Mutating a minibinder against a DUF4440 domain-containing protein

The target is a DUF4440 domain-containing protein from Actinomycetes.

Target sequence: MVGKDVERVIGNELRLLTPAVRRSAEQVEKLLHPDFVEFGSSGRRWDRRAMVAAIGNELTDSEAPDVAEMRGLSDAVVLVTYLTDRTGRRARRSSLWRKADDGTWLLYFHQGTPLPT

Starting binder sequence: GEVLRVSFILQPNGRLYAVVAVRDDSGRVEHVVFRVRPNDPSHRTREGWRERFAAAGFSESEIESVLDSPEMKALL

This is the structural model for those sequences.
Amino acid sequence: MVGKDVERVIGNELRLLTPAVRRSAEQVEKLLHPDFVEFGSSGRRWDRRAMVAAIGNELTDSEAPDVAEMRGLSDAVVLVTYLTDRTGRRARRSSLWRKADDGTWLLYFHQGTPLPT
Amino acid sequence: GEVLRVSFILQPNGRLYAVVAVRDDSGRVEHVVFRVRPNDPSHRTREGWRERFAAAGFSESEIESVLDSPEMKALL
Repeated sequence: MVGKDVERVIGNELRLLTPAVRRSAEQVEKLLHPDFVEFGSSGRRWDRRAMVAAIGNELTDSEAPDVAEMRGLSDAVVLVTYLTDRTGRRARRSSLWRKADDGTWLLYFHQGTPLPT
Repeated sequence: GEVLRVSFILQPNGRLYAVVAVRDDSGRVEHVVFRVRPNDPSHRTREGWRERFAAAGFSESEIESVLDSPEMKALL
């Protein structure tokens, strides 16, 4: 995994955590794999279409993660993990990014796991 | 482990992140990404960053290596 690929994946994850990007269907669609699925922290399953329609309703700049970690699982798969805290509602989050044939990195899967209260 | 690289990502919205690449004893590389908040005094001091790196699980040698990097010196 080369350093530029890592920076692209990190940058892409961080873009999906910004309100301006989340409110732009075009920008979100460019970051999501066609087969994207998320299990949200509520337990709900979201596919790509549903996520594009809903993602702009949440997350402020103040709730962006302070620290994120990422691991290259292969030349084409990166795991990103971090903690979010929305006014005491904390969740650990995992994202799997896949490298497409044209070299772009797309979010393939995301899961939020709420921390116990 | 061995600190391989320190770099920065500045997003269009002004958010700044530091990226630290570390090789562990098995040879696997992990990247740890820290939000940099320039308005936070603890993000402008060596002591503040030492605490953040320690909380993230960096060893003392890894912490010294990151803090001595040209990239971190430019931030501090």

The effect of each mutation is inferred from structure prediction, so all structures and outcomes here are computed, not measured.

What happens when the starting binder takes R15L, Y17I and R35P together?

Result: Computed binding goes down sharply, and the starting binder remains the working design. Originally, binder R15 forms a salt bridge with target D61, Y17 rests against target L14, and the backbone of R35 hydrogen-bonds to that of target D66. The variant cannot be placed reliably on the target, so its contacts are unknown, and no single mutation can be blamed.

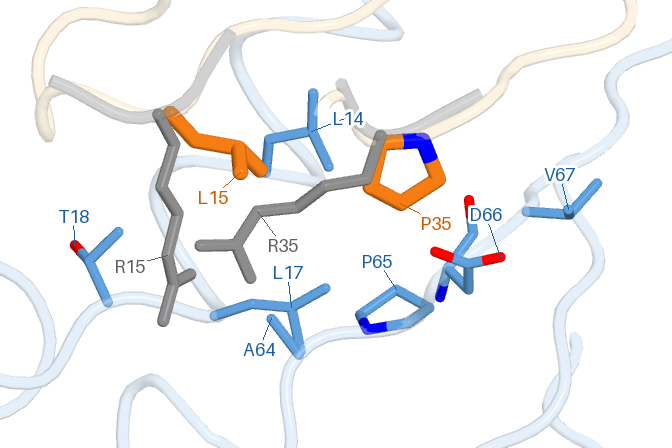
R15L and R35P overlaid on the earlier pose, with old side chains gray, new ones orange, and target residues including L14, A64 and D66 blue. Only one of the repeated predictions is pictured each time, with dashes for its possible hydrogen bonds; the description keeps to bonds found in a majority of the models.

What does R37A do in a binder loop?

Result: Predicted binding is about the same, and the mutation is not kept. The arginine only grazes target A64 and D66, and alanine makes no lasting contact. Binder R35 picks up a salt bridge to target D66, without a net benefit.

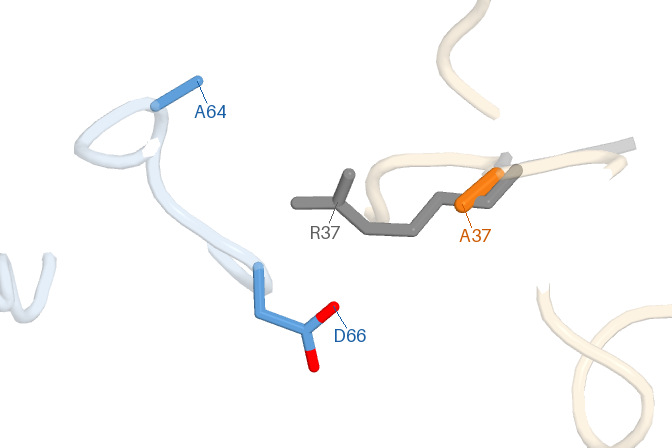
R37A beside target A64 and D66.

How does R35Y, in the binder's third strand, fare?

Result: The variant is a better predicted binder and becomes the working design. Tyrosine preserves the backbone hydrogen bond and packing with target D66 and also lies against target A64, while binder R37 gains a salt bridge to target E63. The broad ring may cover this target loop better than a flexible arginine does.

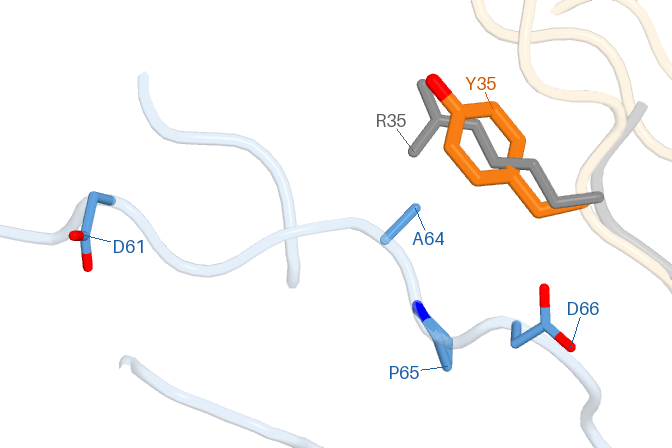
R35Y with target D61, A64, P65 and D66.

What about Y35D at the same position?

Result: This is a large predicted loss, so tyrosine stays. No dependable placement emerges for the variant. Aspartate gives up the ring that covers target A64 and would put a negative charge near target D66, and either could contribute.

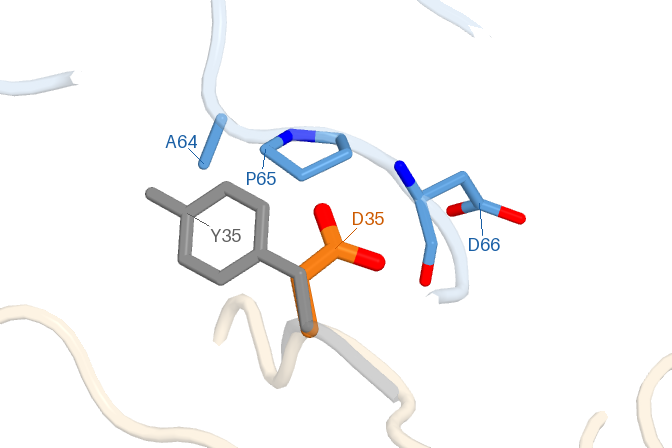
Y35D overlaid on the earlier pose, near target A64, P65 and D66.

What does E30Y do, earlier in the third strand?

Result: The modelled interface improves greatly, and E30Y joins the working design. Glutamate forms a salt bridge with target R71 but also sits near the negatively charged target E69. Tyrosine instead lies against target R71. Relief of repulsion and new packing plausibly outweigh the loss of that salt bridge and of the one between binder R37 and target E63.

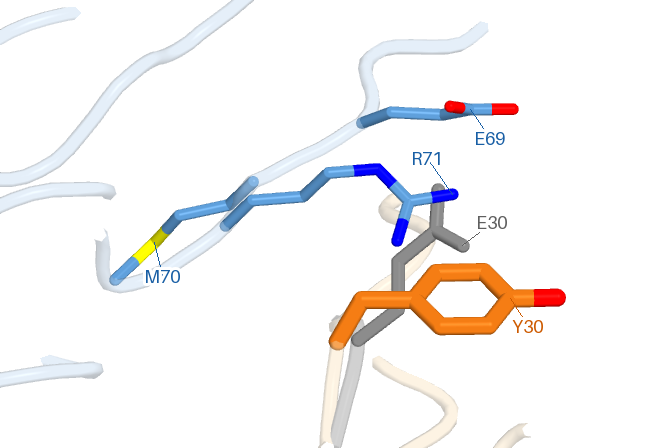
E30Y beside target E69, M70 and R71.

What follows from combining R15L, V32I and R52I?

Result: The variant is predicted to bind far more weakly and is dropped. Binder R15, in the second strand, and R52, in the first helix, make salt bridges and hydrogen bonds to target D61 and D66 respectively. Neither hydrophobic replacement holds a contact. Binder V32 packs against target E69, whereas isoleucine only brushes target V67 to E69. Losing the charge pairs is a reasonable explanation, though the effects cannot be separated.

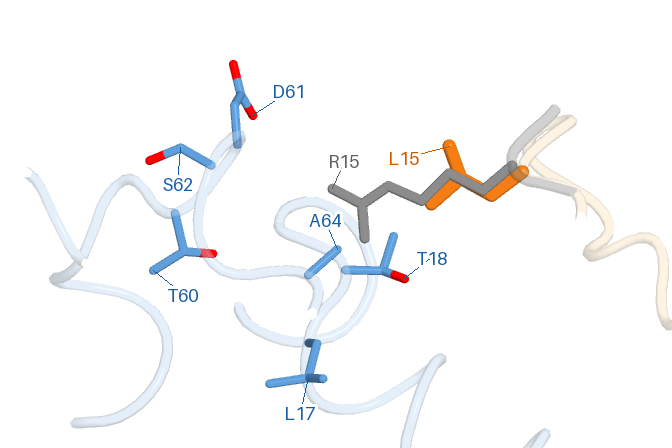
R15L among target residues including L17, D61 and A64.

Does P12E, in a binder loop, change anything?

Result: Computed binding holds level, and proline stays. Neither residue has a sustained contact with the target, which probably explains why the added charge matters so little.

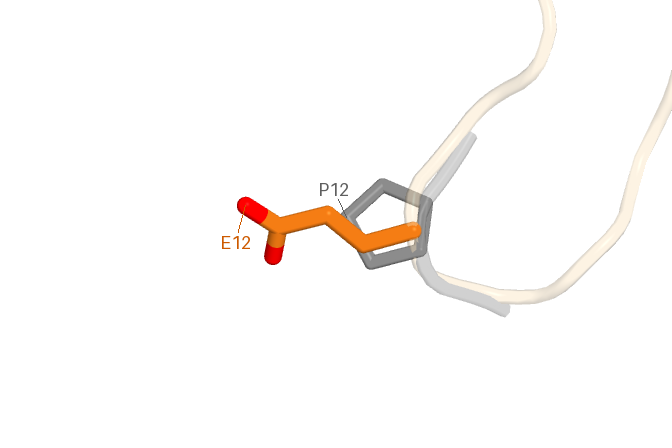
P12E, with no target residue near enough to show.

What is the effect of Q11M in the binder's first strand?

Result: There is no clear predicted gain or loss, so the working design is unchanged. Glutamine already touches L14 in the target's helix. Methionine keeps that contact and reaches target G11 too, but the extra coverage alone brings no evident advantage.

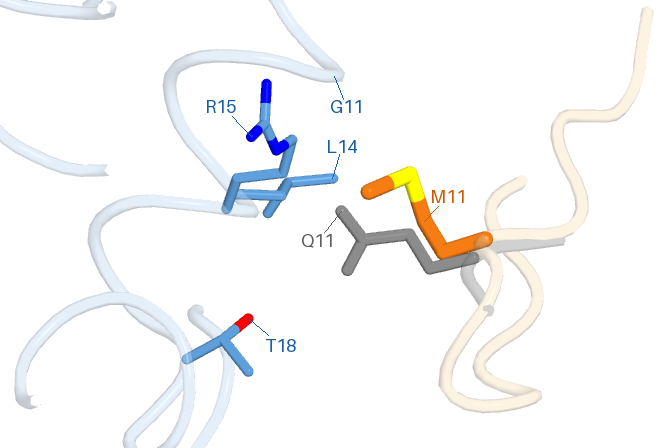
Q11M facing target G11, L14, R15 and T18.

How does the binder respond to Y35P?

Result: It becomes a poorer predicted binder, and tyrosine is retained. Proline sits against target P65 and D66, but the packing on target A64 and the backbone hydrogen bond to D66 are gone. Proline has no backbone NH to donate, which likely disrupts the pairing. Binder R52 also lets go of target D66, and binder R15 of target A64.

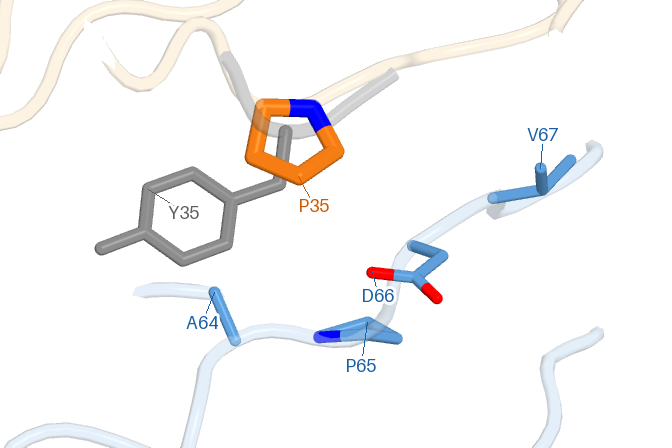
Y35P alongside target A64, P65, D66 and V67.

And the neighboring mutation F34V?

Result: The modelled interface deteriorates badly, and the variant is set aside. Phenylalanine packs against target V67, while the shorter valine scarcely reaches V67 or D66. Binder I9, Q11 and R15 also lose their packing on target I10, L14 and A64 respectively, suggesting that the ring helps seat the whole sheet.

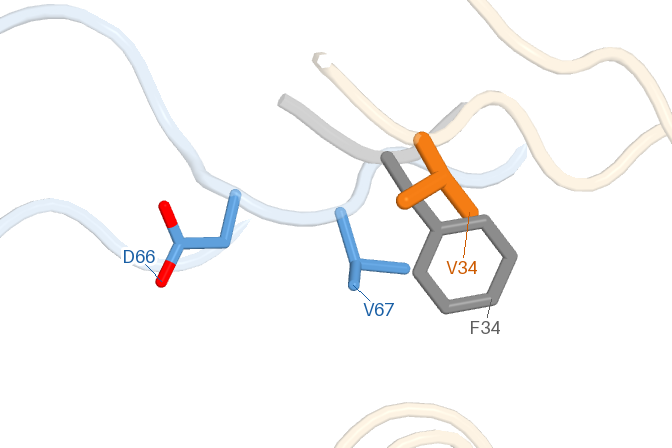
F34V near target D66 and V67.

What do Q11H, R15L and R52L do together?

Result: Computed binding falls steeply, and none is kept. Histidine trades glutamine's contact with target L14 for packing on target G11 and a hydrogen bond to its backbone. The leucines lose the arginines' salt bridges to target D61 and D66 and find no steady partners. Binder I9 and V33 also leave target I10, although V33 gains target M70. Both lost charge pairing and poorer helix packing may contribute.

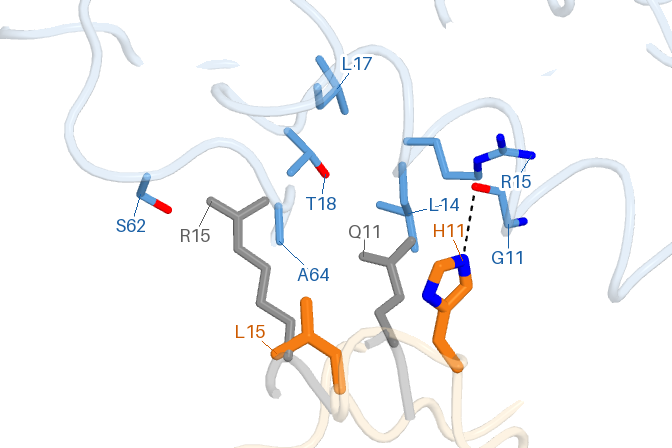
Q11H and R15L with target residues including G11, L14 and A64.

What comes of I9M, Q11M and A56V in one variant?

Result: It is predicted to bind more tightly, and all three enter the working design. In the first strand, binder M9 keeps isoleucine's contact with target I10 and adds E7, while binder M11 covers target G11 as well as L14. In the first helix, binder A56 only skims target E69, but valine settles against target V67. Since Q11M alone is neutral, the gain probably needs one or both of the other mutations.

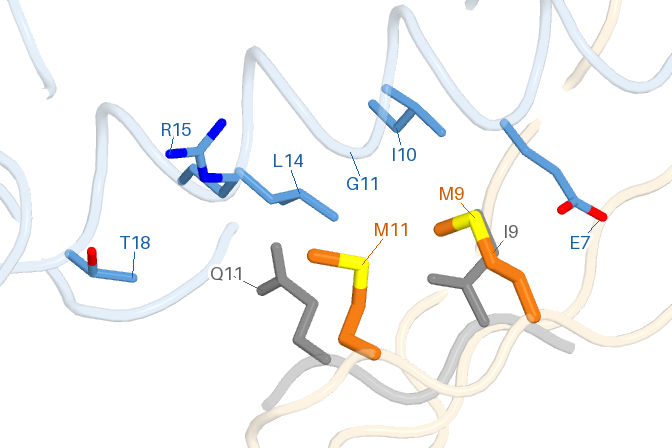
I9M and Q11M facing target residues including E7, I10, G11 and L14.

What does R15N do in this version of the binder?

Result: Predicted binding barely moves, and arginine stays. In the working design, binder R15 now just rests on target A64, with no salt bridge to target D61. Asparagine only grazes A64, but there seems to be little left to lose here.

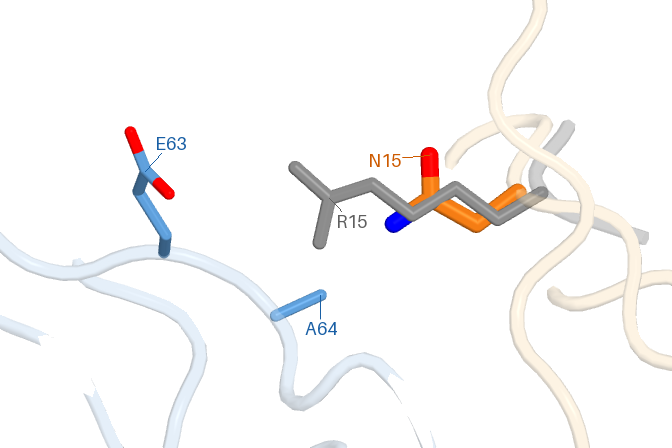
R15N near target E63 and A64.

How do Y30E, H31E and A54S fare together?

Result: The variant is a much poorer predicted binder and is discarded. Binder E30 exchanges ring packing for a salt bridge with target R71 and again lies near target E69. Binder E31 keeps histidine's contact with target V6 and backbone bond to target M70, while position 54 in the binder's helix has no steady contact either way. Undoing E30Y is the likeliest cause, though the other mutations may contribute.

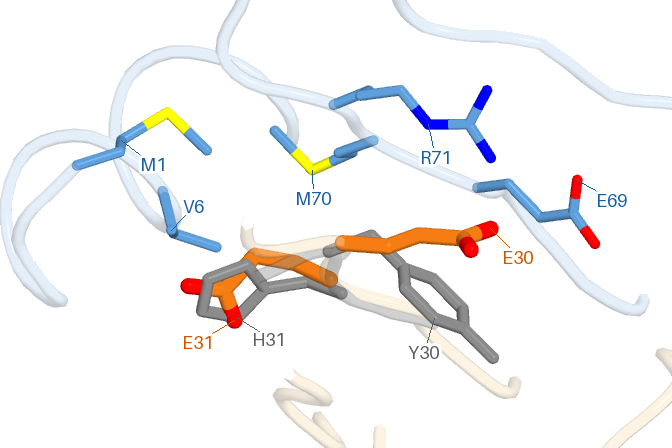
Y30E and H31E with target M1, V6, E69, M70 and R71.

What happens with V32L in the binder's third strand?

Result: The modelled interface is about as good as before, so valine remains. Leucine keeps the contact with target E69 and adds target V67, and binder Y30 now also touches E69. The contacts do not explain why this added packing brings no gain.

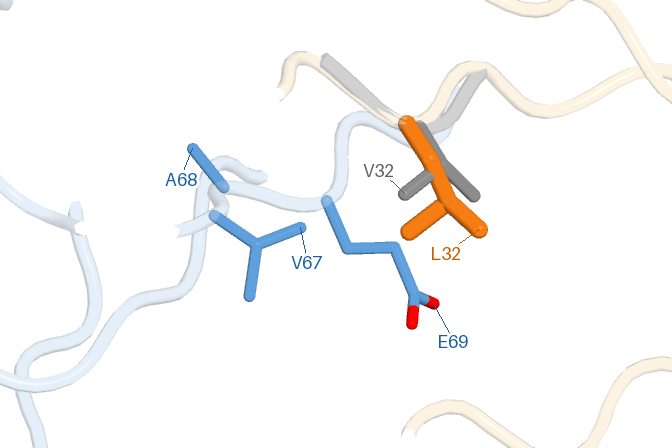
V32L beside target V67, A68 and E69.

What does Y17I, in the binder's second strand, do on its own?

Result: A large predicted loss follows, and tyrosine is kept. Its ring lies against target L14, whereas isoleucine makes only glancing contact with target I10 and L14. Binder M9 and M11 also lose their hold on those residues, so the tyrosine appears to support the whole patch facing the target's helix.

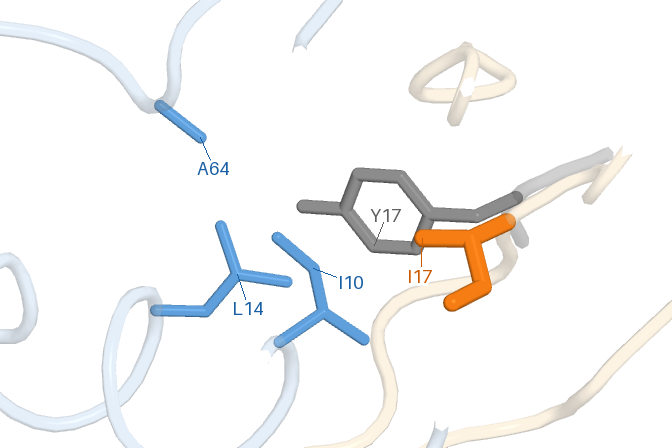
Y17I with target I10, L14 and A64.

How does V33F fare in the binder's third strand?

Result: Computed binding is essentially unchanged, and valine stays. Both residues contact target I10 and M70 and share a backbone hydrogen bond with target A68. Phenylalanine adds packing on target V6 and A68, so there seems to be room for a ring but no need for one.

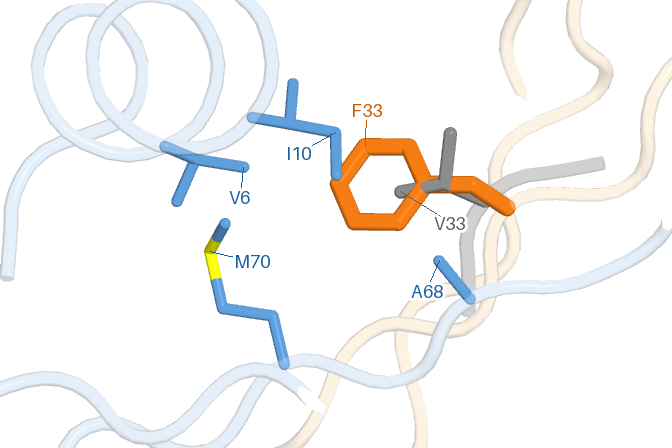
V33F among target V6, I10, A68 and M70.

The best design overall carries I9M, Q11M, E30Y, R35Y and A56V, and it is a far better predicted binder than the start.

Final sequence: GEVLRVSFMLMPNGRLYAVVAVRDDSGRVYHVVFYVRPNDPSHRTREGWRERFAAVGFSESEIESVLDSPEMKALL

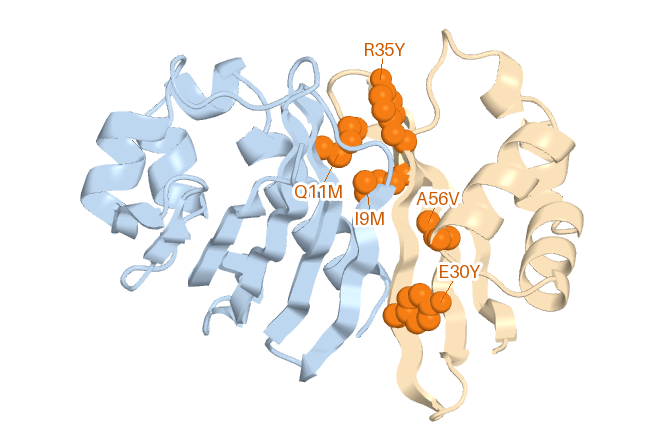
The final complex, with the target pale blue, the binder pale orange, and side chains that differ from the start as orange spheres.

What does this target want from a binder?

The predictions favor a strand whose backbone pairs with the target, through binder positions 31, 33 and 35 opposite target M70, A68 and D66. Along it they favor rings: tyrosine at 30 against target R71, phenylalanine at 34 against target V67, and tyrosine at 35 over target A64 and D66. Valine suffices at binder positions 32 and 33.

Against the target's helix, they favor binder Y17 on target L14. Methionines at binder positions 9 and 11 and valine at 56 are favored as a set. Binder R52 offers a positive partner for target D66 and seems worth keeping, although it is never changed alone. Binder positions 12 and 37 tolerate the substitutions tried, as does 15 with asparagine once its salt bridge is absent.

The predictions argue against acidic side chains at binder positions 30 and 35, near the target's own acids, and against proline at 35. They also disfavor swapping the rings at 17 or 34 for smaller branched side chains, and combinations that make both 15 and 52 hydrophobic.